# Shaping a minibinder against a phage head-tail adaptor

The target is a phage head-tail adaptor from the Terrabacteria group.

Target sequence: MRGERVTVLAQVEDGVDEMGAPTSTWQVEATVDDVLVAPAGTSDLGGSIRPDGVQVDLTLHMPKGYTASLKGRRVQVRGATYEVVGDPQSYTTANTPGRWNRPVDVKEVSG

Starting binder: SLPKYPDDFDDDNASSAEFAEAFAVNFENLRREGSSEQGLARYREMARVRRMFYARYLREKAAAQ

The predicted pose of the binder on its target:
Amino acid sequence: MRGERVTVLAQVEDGVDEMGAPTSTWQVEATVDDVLVAPAGTSDLGGSIRPDGVQVDLTLHMPKGYTASLKGRRVQVRGATYEVVGDPQSYTTANTPGRWNRPVDVKEVSG
Amino acid sequence: SLPKYPDDFDDDNASSAEFAEAFAVNFENLRREGSSEQGLARYREMARVRRMFYARYLREKAAAQ
């Protein structure tokens, strides 16, 4: 079983504007192979809304080898950009079955 | 005494039943280790999505033979 390649973006301060206020851009932090992509509505919750009311469009399953924080990140999946919801934690036990141990809820970036 | 995920668990060749059992064993480990009810519910949701995705993979693999 093989997952998909996704691109992780981090917001990086890259200068100042004409008024001297900080500016930032979204830059590629990593390209992660073997990510499982589950569409919304595949969960027992019957939809894409977390207990805190946040809408979720996809759940990604990150491979055990990718350990960096995803808090505040965006992820590009199949050409669309999503923002990571919350601070997704890995299941930390060695007894997590398979190659994936971190469910990551994401929602599509809207303007 | 609780079983642990074996290092040699074969994602590509495990049966659907073996995959489901591995998730059930791990759920019980988390429960016995004192995970919150919210954490257990989220794990169960993750496990269900993983099993459904994996069941599709096994069907597609079998159809390609």
């Amino acid at each position: 079983m093989r997952g998909e390649r996704v691109t992780v973006l981090a917001q990086v301060e890259d200068g100042v504007d004409e008024m001297g206020a900080p500016t930032s851009t979204w830059q590629v932090e990593a390209t992660v192979d073997d990510v499982l992509v589950a569409p919304a509505g595949t969960s027992d919750l019957g939809g894409s809304i977390r207990p805190d009311g946040v809408q979720v469009d996809l759940t990604l399953h990150m491979p055990k080898g990718y350990t960096a924080s995803l808090k505040g990140r965006r992820v590009q999946v199949r050409g669309a950009t999503y923002e990571v919801v919350g601070d997704p934690q890995s299941y930390t036990t060695a007894n997590t079955p398979g190659r994936w141990n971190r469910p990551v809820d994401v929602k599509e970036v809207s303007g | 005494s609780l079983p642990k995920y074996p290092d040699d668990f074969d994602d590509d060749n495990a049966s659907s039943a073996e995959f489901a059992e591995a998730f059930a064993v791990n759920f019980e480990n988390l429960r016995r280790e004192g995970s919150s009810e919210q954490g257990l519910a989220r794990y169960r949701e993750m496990a269900r999505v993983r099993r459904m995705f994996y069941a599709r993979y096994l069907r597609e693999k079998a159809a390609a033979q």

All structures and outcomes here are computed predictions, and none has been measured in an experiment.

## The binder's loop and the target's W100

Round 1. What happens with the binder edits P6G and R50I? P6, in the N-terminal loop, makes no lasting contact. R50, in helix 2, lies against target W100 and hydrogen-bonds to its backbone.

Prediction: The variant is predicted to bind better and becomes the baseline, the design that later edits build on and are compared with. I50 rests on target L36 and W100, while G6 grazes target K64, T93, A94 and T96. A hydrophobic side chain plausibly suits leucine and tryptophan better than a charged one does, though either edit could be responsible.

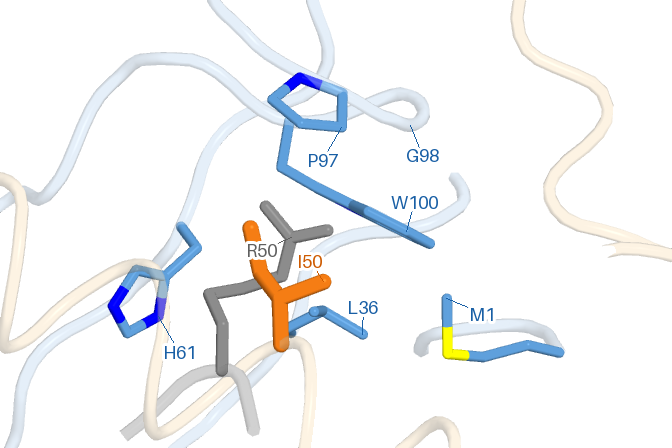
R50I, with the old side chain in gray, the new one in orange, and target residues including L36 and W100 in blue. Here and below, any dashes link polar atoms that lie close in one sampled model; the text follows the consensus of the predictions, so the two can differ.

## Around the target's Y91, N95 and N-terminus

Round 2. What does Y43F do in helix 2? Y43 meets target Y91 through packing and a backbone hydrogen bond, and also hydrogen-bonds to the backbone of target N95.

Prediction: Binding is predicted to be about the same, so the baseline stays. F43 keeps both interactions with target Y91 but loses the bond to N95, suggesting that the hydroxyl adds little.

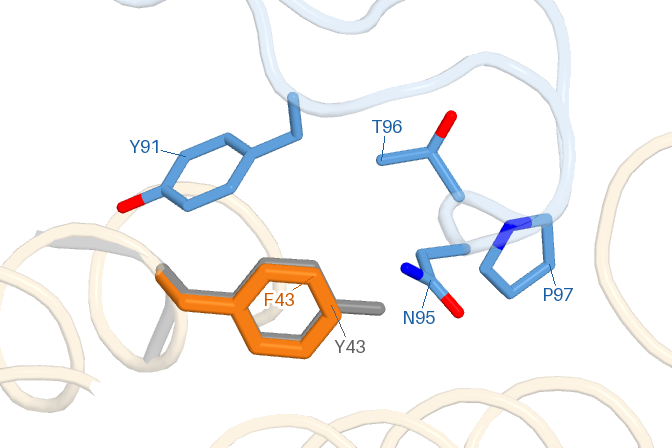
Y43F beside target Y91 and N95.

Round 3. How do D12Q and N29T fare together? In the loop, D12 forms salt bridges with target R2 and R99. In helix 1, N29 just brushes target N95.

Prediction: The pair is predicted to bind much like the baseline and is not kept. Q12 trades the salt bridges for a hydrogen bond to the backbone of target M1, and T29 has no stable partner. Salt bridges compete with water, which may explain why these seem dispensable.

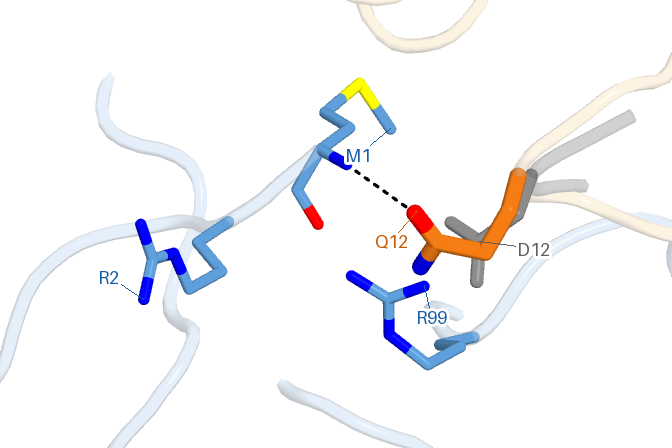
D12Q with target M1, R2 and R99.

Round 4. What comes of adding a methyl group with G39A? G39, in helix 2, hydrogen-bonds to target Y91 through its backbone.

Prediction: Predicted binding is essentially unchanged, and glycine stays. A39 makes the same bond, as one might expect of a contact that needs no side chain.

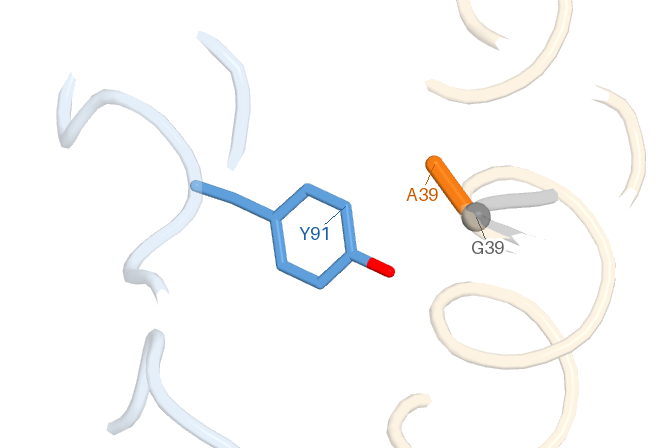
G39A next to target Y91.

Round 5. Does N29Y change anything where helix 1 lightly touches target N95?

Prediction: This variant is predicted to bind about as well as the baseline and is set aside. Y29 leans on target N95, but binder L30 and Y43 lose their contacts with that residue. The ring may simply exchange one interaction for others.

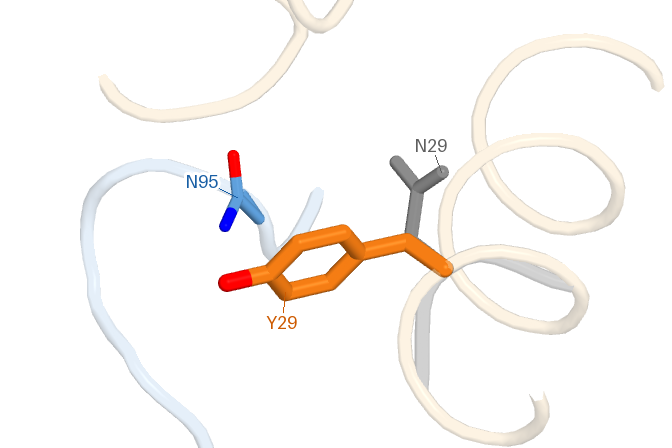
N29Y and target N95.

## The middle of helix 2

Round 6. What follows from Y43M and I50F, both in helix 2? Y43 engages target Y91 and N95, while I50 sits on target L36 and W100.

Prediction: The combination is predicted to bind worse and is dropped. M43 holds on to target Y91 but loses the N95 bond, and F50 adds target H61 to the existing partners. Losing that bond was harmless in round 2, so the missing ring at 43 or the extra bulk at 50 is a likelier cause.

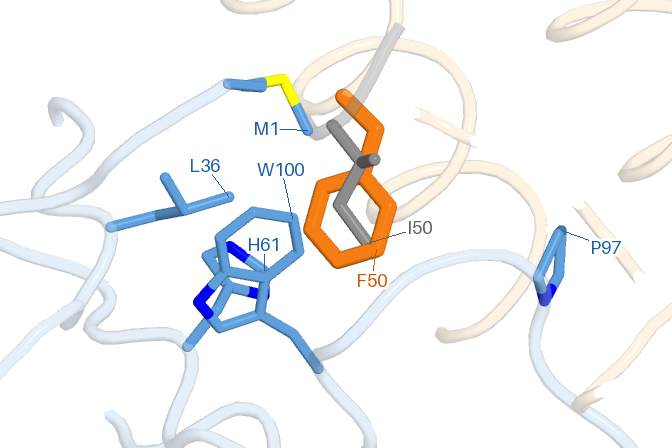
I50F among target L36, H61 and W100.

Round 7. What about Y5F in the loop with E45Q in helix 2? Y5 only skims target A94, and E45 is similarly marginal at target L45.

Prediction: No real change in binding is predicted, and neither edit carries forward. F5 still skims target A94, while Q45 settles against target S43. Neither the hydroxyl nor the negative charge appears important.

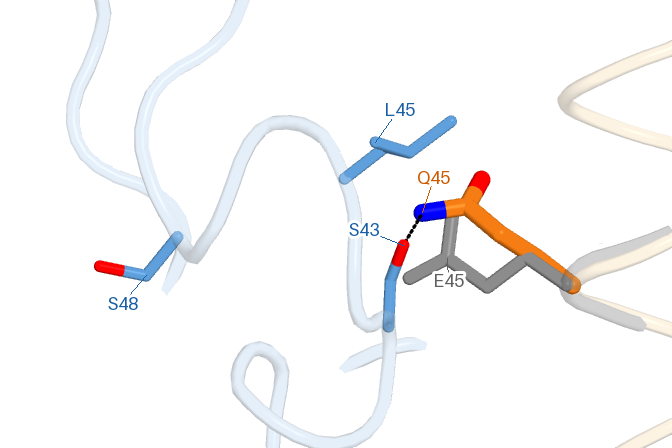
E45Q near target S43, L45 and S48.

Round 8. How does the binder respond to E33D and I50M? E33, in helix 1, makes glancing contact with target N95, and I50 lies on target L36 and W100.

Prediction: It is predicted to bind worse, so the baseline stands. The shorter D33 loses its contact, while M50 touches target L36, W100 and H61. As in round 6, reaching H61 brings no overall gain. Compact, branched isoleucine may fit best, although both replacements come with a second edit.

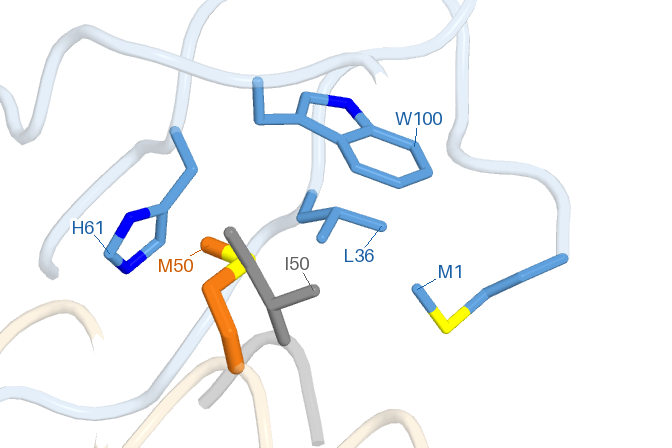
I50M with target L36, H61 and W100.

## Along the target from P97 to D105

Round 9. What is the effect of F19L, where a phenylalanine in helix 1 rests against target P97?

Prediction: The leucine version is predicted to bind better, and F19L joins the baseline. L19 still meets target P97, and binder D12 loses its salt bridge to target R99. These contacts do not explain the gain, though a smaller hydrophobic side chain might fit more comfortably.

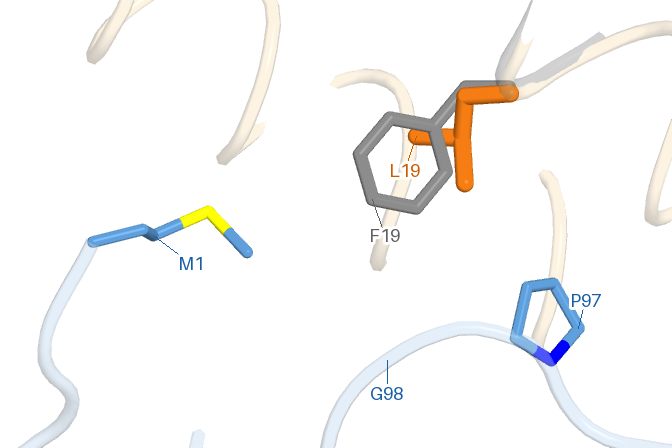
F19L beside target P97 and G98.

Round 10. Where does R42F lead? R42, in helix 2, lies across target P103 and forms a salt bridge with target D105.

Prediction: The design is predicted to bind far worse, and the edit is discarded. The binder cannot be placed reliably on the target, so its new contacts are unknown. A rigid, uncharged ring probably cannot stand in for arginine's flexible stem and positive tip beside an aspartate.

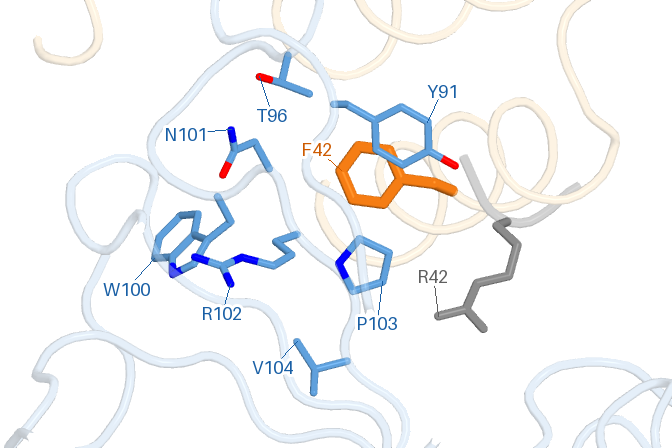
R42F, overlaid on the baseline's pose, with target Y91, R102 and P103.

Round 11. How do F9M and Y57R play out? The loop's F9 touches target P97, and Y57 in helix 2 touches target M1.

Prediction: Together they are predicted to bind worse, and neither is retained. M9 keeps the contact with target P97, but binder L19 loses it. R57 gives up target M1 and sits near target R99, while binder R42 now lies close to target R50. Repulsion between positive charges may contribute, as may the loss of either ring.

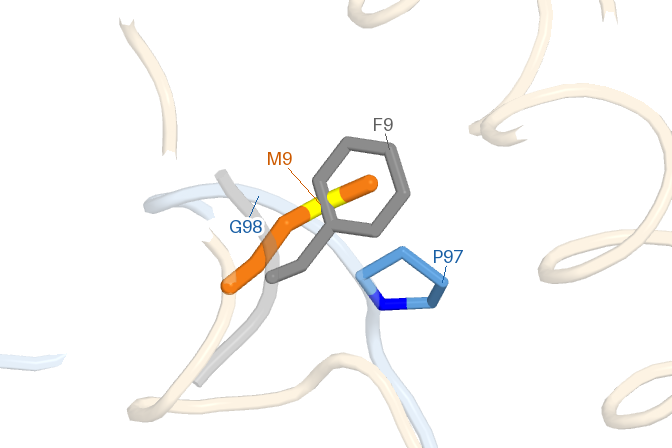
F9M with target P97 and G98.

Round 12. What does D11P do to the loop? D11 sits against target G98 and forms a salt bridge with target R99.

Prediction: With proline, the design is predicted to bind worse, so aspartate stays. P11 still touches target G98, binder D12 takes over the salt bridge, and binder L19 comes off target P97. Since the charge pairing is replaced, proline's restricted backbone seems the likelier problem.

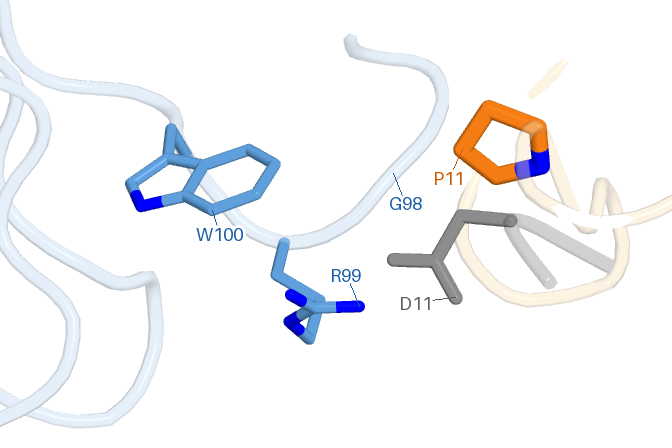
D11P alongside target G98, R99 and W100.

Round 13. What results from F9S with F53H? F9 contacts target P97 from the loop, and F53 contacts target L36 from helix 2.

Prediction: This pair is predicted to bind far worse and is left behind. S9 has no lasting contact, although H53 stays on target L36. The binder shifts, breaking its D7 salt bridge to target K64 and its N26 hydrogen bond to target N95. One or both phenylalanines probably help hold it in position.

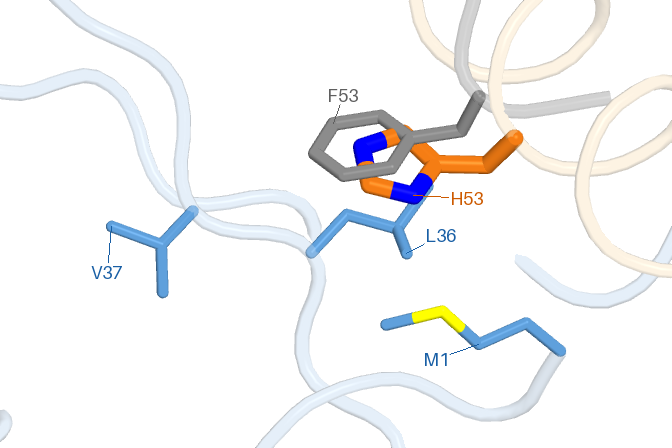
F53H near target M1, L36 and V37.

Round 14. What happens when D11I accompanies Y54H? The loop's D11 touches target G98 and pairs with target R99, while Y54 in helix 2 leans on target M1.

Prediction: The variant is predicted to bind far better, and both edits enter the baseline. I11 nestles against target M1 and G98, H54 stays on M1, and binder D12 picks up the salt bridge to target R99. Isoleucine may add hydrophobic contact without proline's backbone restriction, but its share cannot be separated from that of H54.

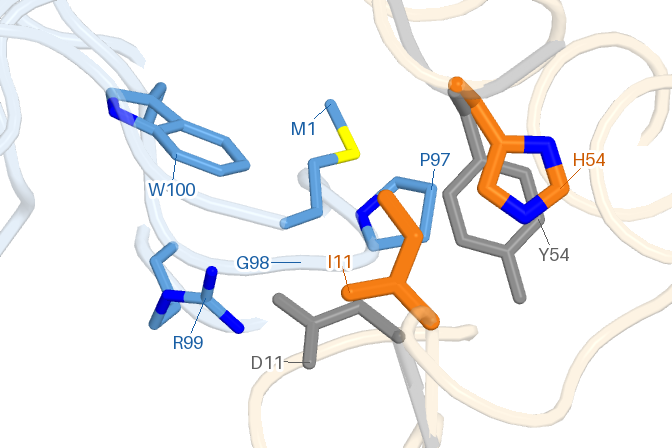
D11I and Y54H around target M1, G98 and R99.

## Helix 2 against the target's Y91

Round 15. How do G39N and Y43F behave in combination? Both helix 2 residues make backbone hydrogen bonds to target Y91, and Y43 also packs against it and bonds to target N95.

Prediction: Binding is predicted to stay level, leaving the baseline as it is. The Y91 contacts survive, and the N95 bond goes. Binder R42 exchanges its salt bridge to target D105 for contact with target Y91 and a hydrogen bond to the Q89 backbone. This suggests that round 10 reflects more than a lost salt bridge.

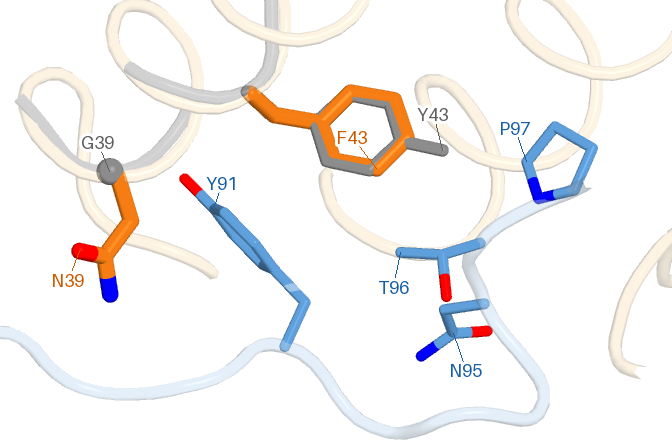
G39N and Y43F with target Y91 and N95.

Round 16. What difference does M46L make? From helix 2, M46 reaches target H61, Y91, N101 and P103.

Prediction: The edited design is predicted to bind worse, and methionine remains. L46 keeps the other partners but loses target P103. Methionine's longer, unbranched chain likely fills this site more completely.

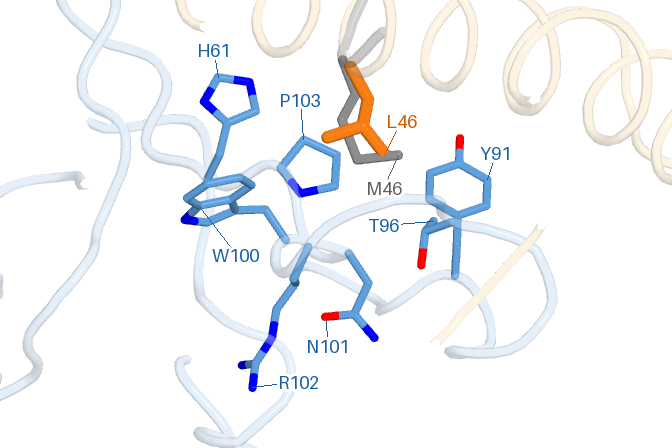
M46L among target H61, Y91, N101 and P103.

Round 17. What do I11N and Y43Q bring? The loop's I11 lies on target M1 and G98, and Y43 in helix 2 contacts target Y91 and N95.

Prediction: The result is predicted to bind far worse, and neither edit is adopted. N11 swaps its packing for a hydrogen bond to the backbone of target R99. Q43 retains target Y91 but not N95, and helix 1 loses packing at target N95. Polar amides may be poor substitutes for the nonpolar surface at either position.

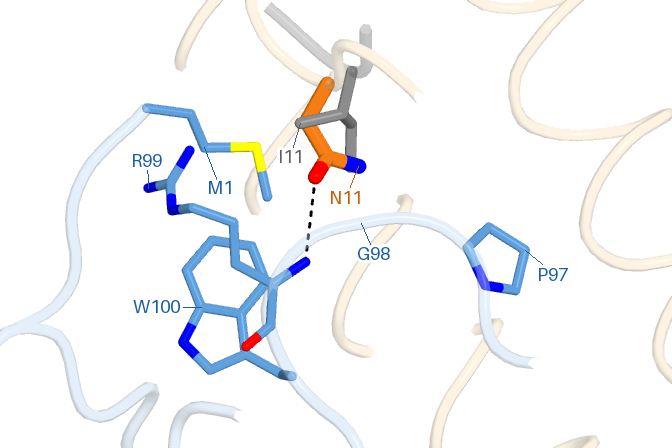
I11N beside target M1, G98 and R99.

## What this target wants

The best design in the series carries P6G, D11I, F19L, R50I and Y54H, and is predicted to bind far better than the start.

Final binder: SLPKYGDDFDIDNASSAELAEAFAVNFENLRREGSSEQGLARYREMARVIRMFHARYLREKAAAQ

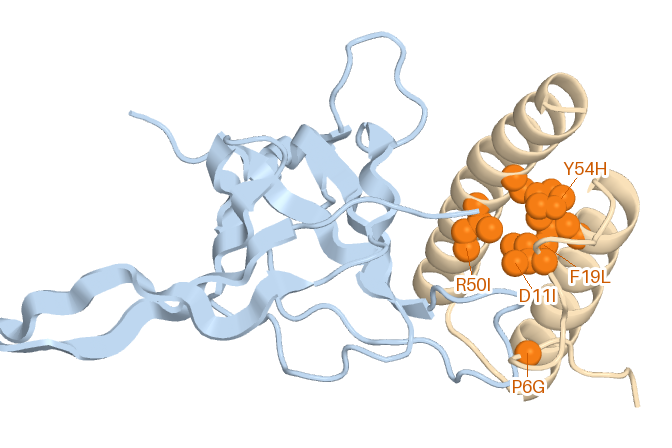
The final complex, with the target in pale blue, the binder in pale orange and side chains that differ from the start as orange spheres.

The predictions favor nonpolar cover for the target's P97 and G98. Binder F9, L19, A22 and F23 surround the proline, with leucine preferred to phenylalanine at 19. Binder I11, favored together with H54, spans target G98 and M1, while neighboring D12 supplies a negative charge for target R99.

Along helix 2, they favor arginine at 42 near target D105, an aromatic ring at 43 against target Y91, and methionine at 46 reaching target P103. They also lean toward isoleucine at 50, phenylalanine at 53 on target L36, and tyrosine at 57 on target M1. The preferences at 19, 42 and 46 rest on single edits, while the others are inferred mainly from pairs. Binder positions 5, 12, 29, 39 and 45 tolerate the replacements tried.

The predictions argue against proline at 11, phenylalanine at 42 and leucine at 46. Less directly, they discourage polar replacements at 9, 11, 43 and 53, longer hydrophobic side chains at 50, and a positive charge near target R99.